Let's begin with a glutamate. It sits on a helix of our target, a DUF507 family protein from Ignavibacteriota, and both chains of our antibody Fv meet it.

Here is the target: MKLVFNLEDKVSILLGEKSVNSNVIKSLEEELEFNEELRNEYFVQKTIKSLLKKRLKISFSTDERRKELLKKIYLEKLSNK

And here is the starting binder: VH: QVQLQESGAELVRPGASVKLSCKASGYTFTDYIINWVKQRPGQGLEWIGNIIFGNGNTNYNQKFKDKATLTVDKSSNTAYIQLSSPTSEDSAVYYCTRQGPVRFYWGQGTTLTVSA VL: DIQLTQSPALMSASPGEKVTMTCSASSSVDSVYWYQQKPRSSPKPWIYLTNRLESGVPARFSGSGSGTSYSLTISSMEAEDAATYYCQQVDGFYITFGGGTKLELK

Computed backbone of the complex, before any changes:
């Protein structure tokens, strides 16, 4: 039985959230170079993860900090275009 | 497999504008980023700036904003750095590096010598 | 701007010694990249995303860290490891390099 990774699984593997063989990780890193859909989703999820990590370190955030985080994610996606 | 080929070594007189090139080969998408890095003999690495191939937008280290101009030619997958009014302080190796999603790919470097 | 401070600037190690060098960021970053450079050579990508070794890098090398504190470790020094090591970070579109750690064979 052949396992096929969907988009969400590929991103989870690339982010280190699933334990897999290093050859699978390397293959997915190569796919990021030519698969625009995977690349965009990886960037979005990596950015969200990074911003949430900073938020948890600060402990509690206000609604204004949530808005600021969402604006930062949006602007970074636009700039990477 | 992505490769970066930089232009050959240059010897210029002070004040003579110079333009160095960095050609990407292999499969690449048009919205990738090319960074330029300077290293003087015996010194560390300095980031000069970058350019986004897809839209031509640039970001500069403020130290270099009046020295360097970054451009691209999308049809040839070539990035350029132009150095205005070179002085001996500009004598260095200039590297281009393609910023991938997870890692960086480096050119071999171009040595620029500005005669005294 | 995020500044990267590498420590020490210069160090020596005998063959077989454990080597650890650090890269401190002025504010939190997501990851760092490490480069090895030998005299008259271009920098070689060495470690990416904090702890992933580039192809061909010996297993005695490792990277670790998070937030503002990162390190490169050589579990057992070998003569060929003598080089200058640079750390690098990316913050949005802006890149900074550390000043380097020169590792010499004692």
């Amino acid at each position: 039985m052949k396992l096929v990774f969907n988009l969400e699984d590929k991103v989870s593997i690339l982010l280190g959230e699933k334990s897999v063989n290093s050859n699978v990780i390397k293959s997915l890193e190569e796919e990021l170079e030519f698969n625009e859909e995977l690349r965009n989703e990886y960037f979005v999820q990596k950015t969200i993860k990074s911003l949430l990590k900073k938020r948890l370190k600060i402990s509690f955030s206000t609604d204004e900090r949530r808005k600021e985080l969402l604006k930062k994610i949006y602007l970074e996606k636009l700039s990477n275009k | 497999q992505v490769q970066l080929q930089e232009s050959g070594a240059e010897l210029v007189r002070p004040g003579a504008s110079v333009k160095l090139s960095c050609k990407a080969s292999g499969y690449t998408f048009t919205d990738y980023i090319i960074n330029w890095v300077k290293q003087r003999p015996g010194q560390g690495l300095e980031w000069i700036g970058n350019i986004i191939f897809g839209n031509g937008n640039t970001n500069y280290n403020q130290k270099f904003k009046d020295k360097a101009t970054l451009t691209v030619d999308k049809s040839s997958n070539t990035a350029y750095i132009q150095l205005s009014s070179p002085t001996s302080e500009d004598s260095a190796v200039y590297y281009c590096t393609r910023q991938g999603p997870v890692r960086f790919y480096w050119g071999q470097g171009t040595t620029l010598t500005v005669s005294a | 701007d995020i500044q990267l401070t590498q420590s020490p600037a210069l160090m020596s190690a005998s063959p077989g010694e454990k080597v650890t060098m650090t890269c401190s960021a002025s504010s939190s970053v997501d990851s760092v990249y490490w480069y090895q450079q030998k005299p008259r050579s271009s920098p070689k990508p060495w470690i990416y995303l904090t702890n992933r070794l580039e192809s061909g890098v010996p297993a005695r090398f490792s990277g670790s860290g998070s937030g503002t504190s990162y390190s490169l470790t050589i579990s057992s020094m070998e003569a060929e490891d003598a080089a200058t090591y640079y750390c690098q970070q990316v913050d949005g579109f802006y890149i900074t390099f550390g000043g380097g750690t020169k590792l010499e064979l004692k």

HC and LC mark the binder's heavy and light chains, each numbered sequentially. Our glutamate is target E29, touched by HC V102, LC Y48 and LC R52. One helical turn away, target E33 pairs with HC R98. Every structure and binding change here comes from a computational model, with nothing measured. We compare each mutant with the best design so far, the incumbent.

## Mutant 1

With R to Y at HC position 98, the binder is predicted to hold about as tightly. This CDR-H3 arginine forms a salt bridge with target E33, which tyrosine only grazes. The contacts don't explain why the loss is tolerated. We keep the incumbent.

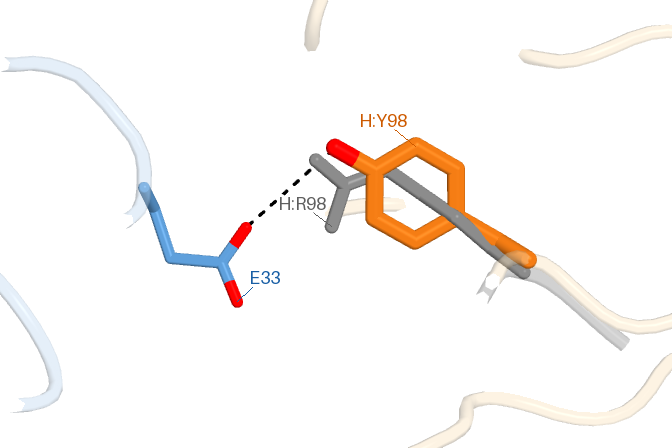
R to Y at HC position 98 beside target E33, with the old side chain gray, the new orange and the target blue. Throughout, dashed lines are the polar contacts of just the one model drawn; the text follows the consensus of the predictions, so the two can differ.

## Mutant 2

For HC mutations Y to W at position 27, F to L at 29 and V to I at 102, predicted affinity falls. Of the three original residues, only HC V102 packs steadily, against target E29 and Y42. The mutant cannot be placed reliably, so the cause stays open.

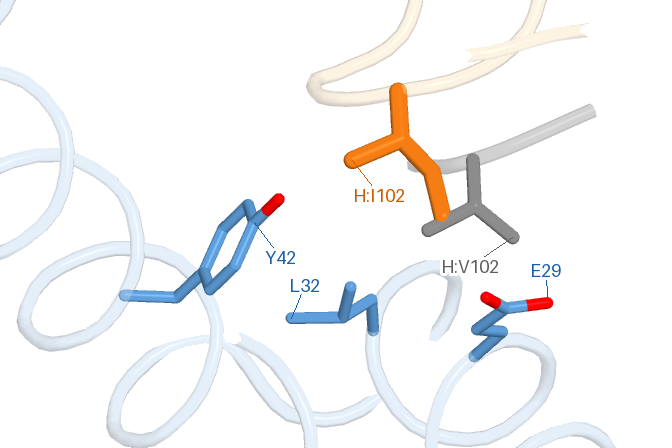
V to I at HC position 102, with target E29, L32 and Y42.

## Mutant 3

The mutant with S to D at LC position 31 is, as modelled, a stronger binder. The CDR-L1 serine has no stable partner, whereas aspartate forms a salt bridge with target K46, the likely source of the gain. This becomes the incumbent.

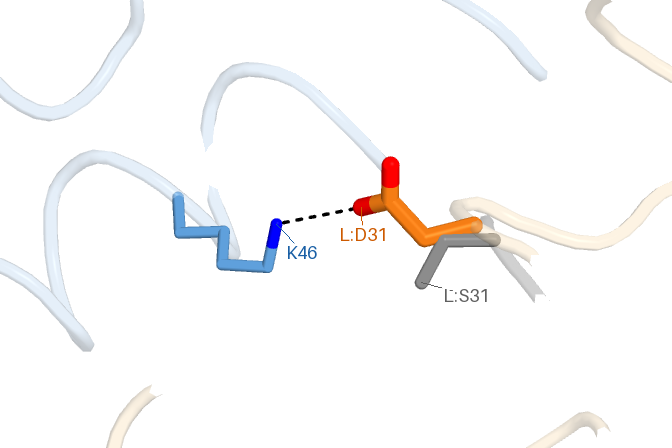
S to D at LC position 31, with target K46.

## Mutant 4

Following V to R at HC position 102, predicted binding is reduced. Valine rests against target E29 and Y42. Arginine adds hydrogen bonds and a salt bridge to E29, but LC R52 loses its own bridge there. Perhaps the two arginines compete. Valine stays.

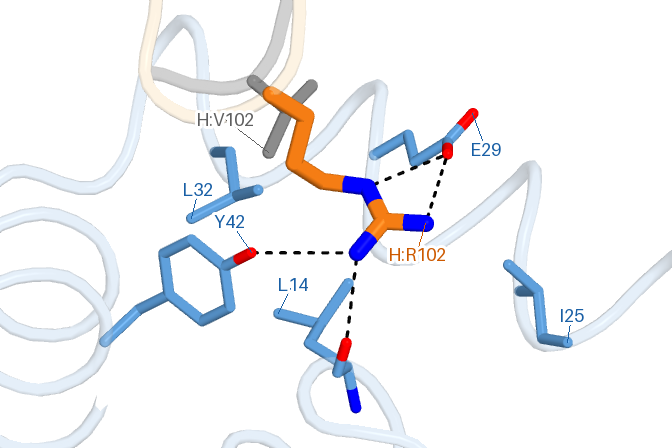
V to R at HC position 102, with target L14, I25, E29, L32 and Y42.

## Mutant 5

With L to Y at LC position 53, the binder is predicted to grip more tightly. Either residue hydrogen-bonds to target K26 through the CDR-L2 backbone, so the contacts leave the gain unexplained. We carry tyrosine forward.

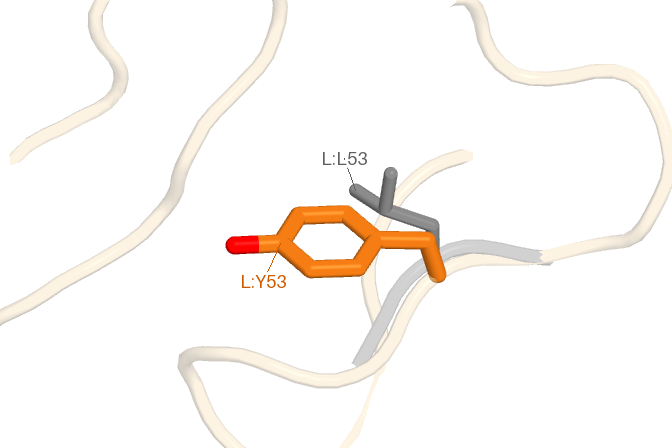
L to Y at LC position 53, with no target residue near enough to draw.

## Mutant 6

For P to G at HC position 101, computed affinity falls sharply. Proline nestles against target L32, E33, R39 and F43, all of which glycine merely brushes. The ring probably supplies both packing surface and stiffness to CDR-H3, and we keep it.

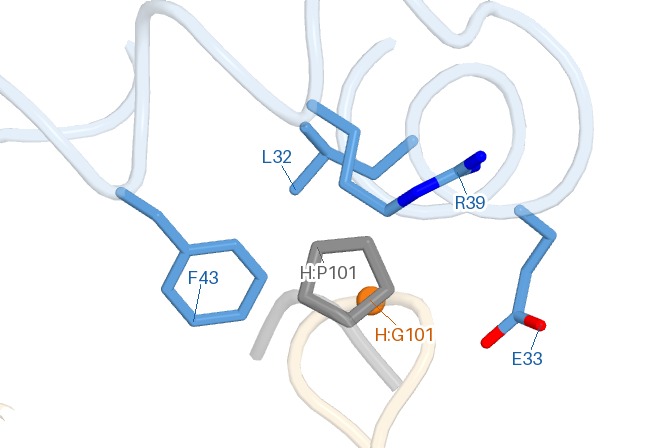
P to G at HC position 101, with target L32, E33, R39 and F43.

## Mutant 7

The mutant combining V to I at HC position 102, Y to L at LC 53 and I to V at LC 95 is modelled as much weaker. Isoleucine adds packing against target L32, the restored leucine loses the backbone bond to target K26, and LC 95 has no stable contact either way. We cannot separate their effects.

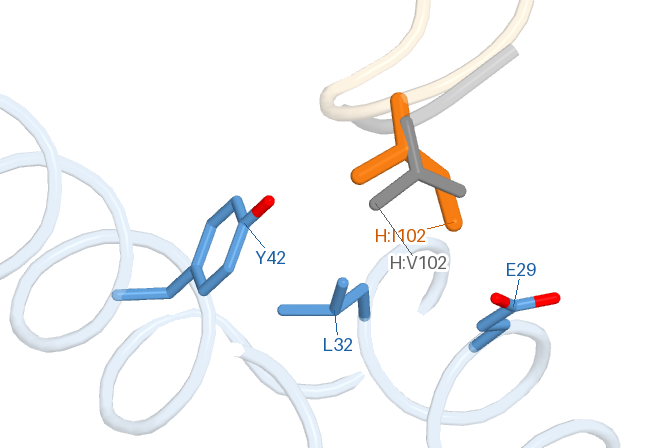
V to I at HC position 102, with target E29, L32 and Y42.

## Mutant 8

Following HC mutations G to N at position 100, P to R at 101 and R to Y at 103, predicted binding is greatly reduced. We remove the proline's packing and the arginine's salt bridge to target E29, along with its possible repulsion from target K26. No dependable structure shows what replaces them.

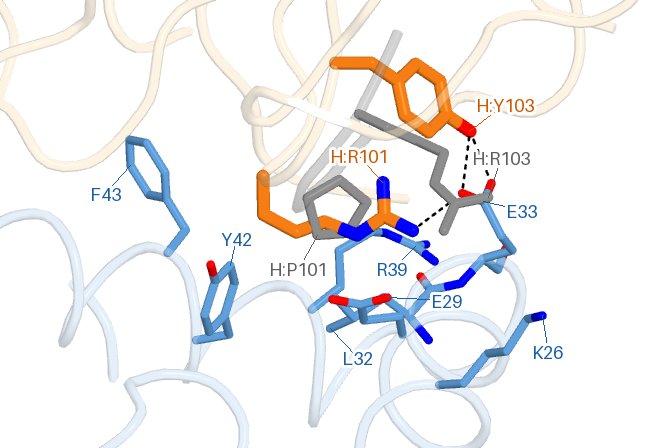
P to R at HC position 101 and R to Y at 103, with target residues including K26, E29 and E33.

## Mutant 9

With N to F at HC position 57, the binder is expected to hold far less tightly. This CDR-H2 asparagine hydrogen-bonds to the backbone of target S79. Phenylalanine's ring finds no lasting partner, and HC P101 loses its packing against target E33. Either loss may contribute.

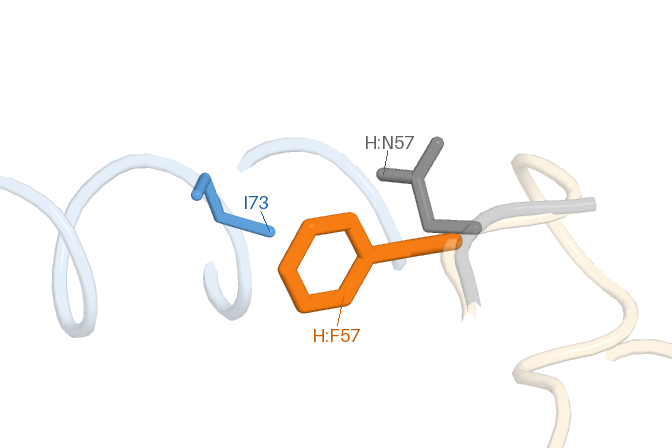
N to F at HC position 57, with target I73 and the old binder overlaid on the new pose.

## Mutant 10

For F to D at HC position 29, Y to K at HC 105 and R to F at LC 52, predicted affinity drops steeply. In the incumbent, both HC residues touch target E33, while LC R52 engages target L14, I25 and E29. The mutant's placement is uncertain, and no single mutation can take the blame.

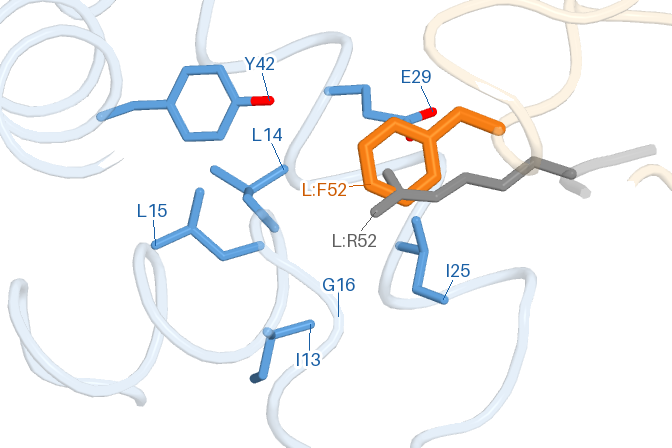
R to F at LC position 52, with target residues including L14, I25 and E29.

## Mutant 11

The mutant with G to N at HC position 100 is modelled as a much weaker binder. Glycine skims target E33, and asparagine gains a hydrogen bond to it. But the binder shifts, and HC P101 loses its packing against target L32 and E33. There seems to be little room for this side chain.

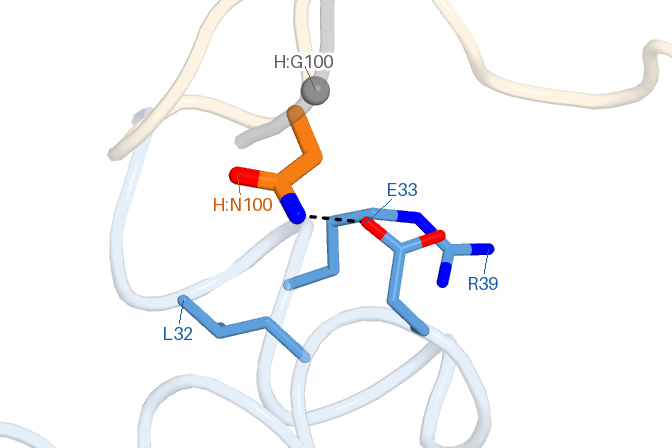
G to N at HC position 100, with target L32, E33 and R39.

## Mutant 12

Following Y to R at LC position 48, computed binding is greatly reduced. This framework tyrosine hydrogen-bonds to target K26 and E29 and leans on the latter. Arginine removes the ring and may repel the lysine, though we have no reliable structure to check.

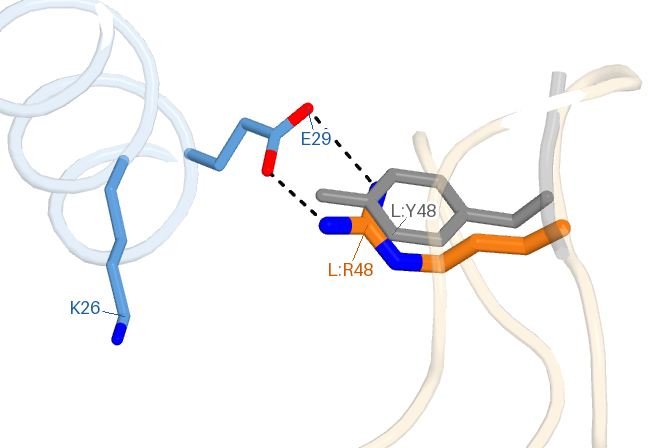
Y to R at LC position 48, with target K26 and E29.

## Mutant 13

With HC mutations Y to D at position 32, F to K at 53 and N to Q at 57, the binder is predicted to hold more tightly. The first two positions have no stable target contact before or after. Glutamine gives up the bond to target S79, and HC P101 stops packing against target F43. The contacts don't account for the gain, but all three mutations join the incumbent.

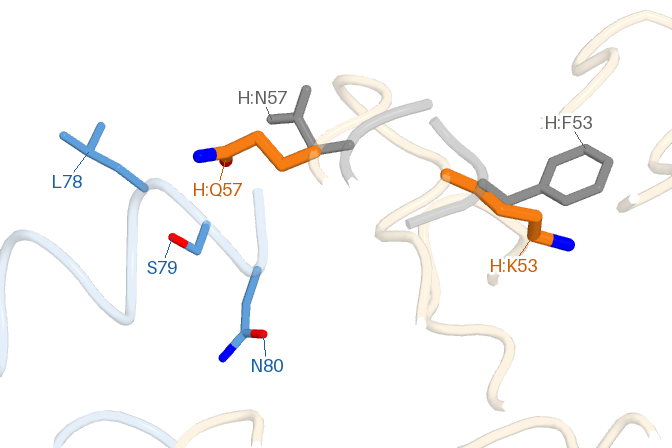
N to Q at HC position 57 and F to K at 53, with target L78, S79 and N80.

## Mutant 14

For V to I at HC position 102, Y to H at HC 105 and D to S at LC 91, predicted affinity falls. Isoleucine again reaches target L32, histidine grazes target E33 as tyrosine does, and serine loses a faint touch on target K54. LC R52 also loses packing against target I25, but we can't say which mutation matters.

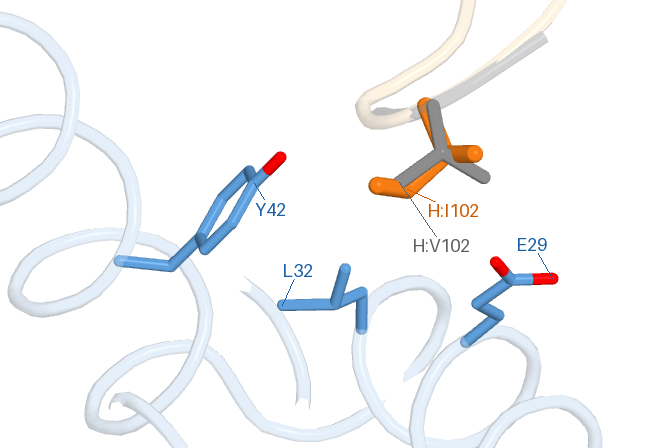
V to I at HC position 102, with target E29, L32 and Y42.

## Mutant 15

The mutant with R to M at HC position 98 is modelled as far weaker. Methionine loses the salt bridge to target E33 and makes no steady contact. Remember, though, that tyrosine is tolerated in the starting design, so charge alone may not be the explanation. Shape or the intervening mutations could matter.

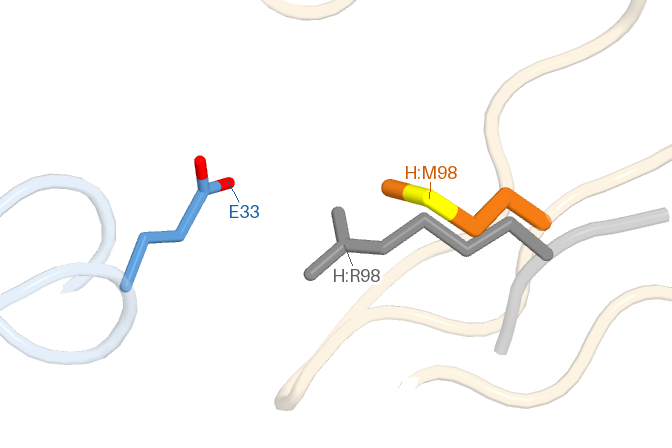
R to M at HC position 98, with target E33.

## Mutant 16

Following L to E at LC position 49, predicted binding is reduced. Leucine hardly meets target Y42 and K46, while glutamate hydrogen-bonds to the first and forms a salt bridge with the second. Perhaps those bonds don't repay stripping water from the charge, especially with LC D31 already serving that lysine.

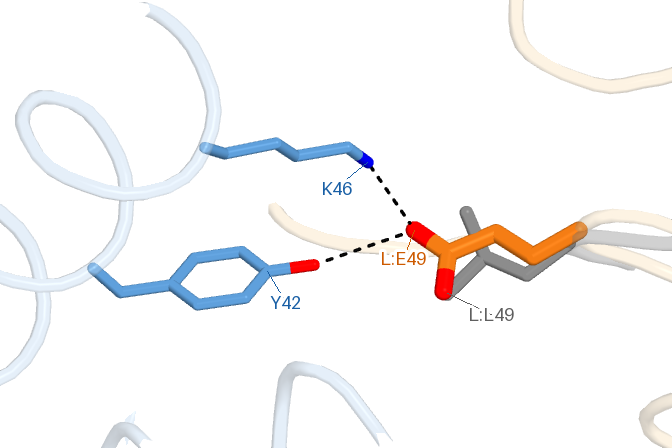
L to E at LC position 49, with target Y42 and K46.

## Mutant 17

With D to Y at HC position 32, Q to N at HC 57 and V to I at LC 90, the binder is expected to hold less tightly. None makes a stable contact, and the restored asparagine doesn't recover its bond to target S79. The contacts offer little explanation, and the incumbent stands.

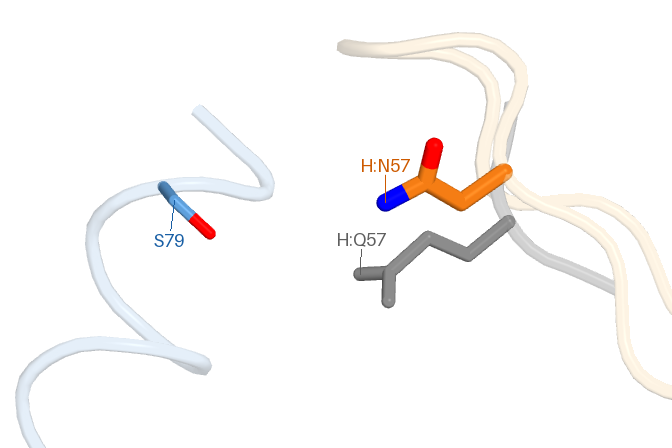
Q to N at HC position 57, with target S79.

## What this target wants

Our best design is mutant 13, predicted to bind far better than the start. It carries LC D31 and Y53 together with HC D32, K53 and Q57, and its interface is modelled with confidence.

Here is its sequence: VH: QVQLQESGAELVRPGASVKLSCKASGYTFTDDIINWVKQRPGQGLEWIGNIIKGNGQTNYNQKFKDKATLTVDKSSNTAYIQLSSPTSEDSAVYYCTRQGPVRFYWGQGTTLTVSA VL: DIQLTQSPALMSASPGEKVTMTCSASSSVDDVYWYQQKPRSSPKPWIYLTNRYESGVPARFSGSGSGTSYSLTISSMEAEDAATYYCQQVDGFYITFGGGTKLELK

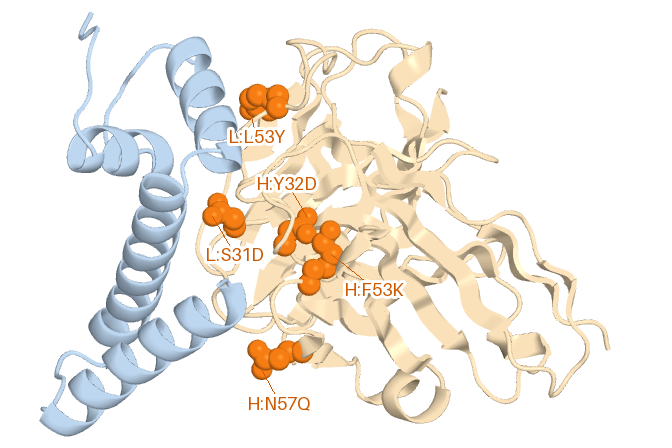
The final complex, with the target pale blue, the binder pale orange and side chains that differ from the start as orange spheres.

So we return to our glutamate. The predictions favor surrounding target E29 with arginines at LC 52 and HC 103, a hydrogen-bonding tyrosine at LC 48 and a compact valine at HC 102, although those arginines are never tested alone. Near target L32 and E33, they favor glycine at HC 100, proline at 101 and arginine at 98, where tyrosine is tolerated early on. Target K46 suits an aspartate at LC 31. For less clear reasons, they also favor tyrosine at LC 53 and the polar trio at HC 32, 53 and 57.

They discourage arginine at HC 102 or LC 48, phenylalanine at HC 57, methionine at HC 98 and glutamate at LC 49. Above all, they favor preserving the fit of CDR-H3, where even a mutation that adds bonds can weaken predicted binding.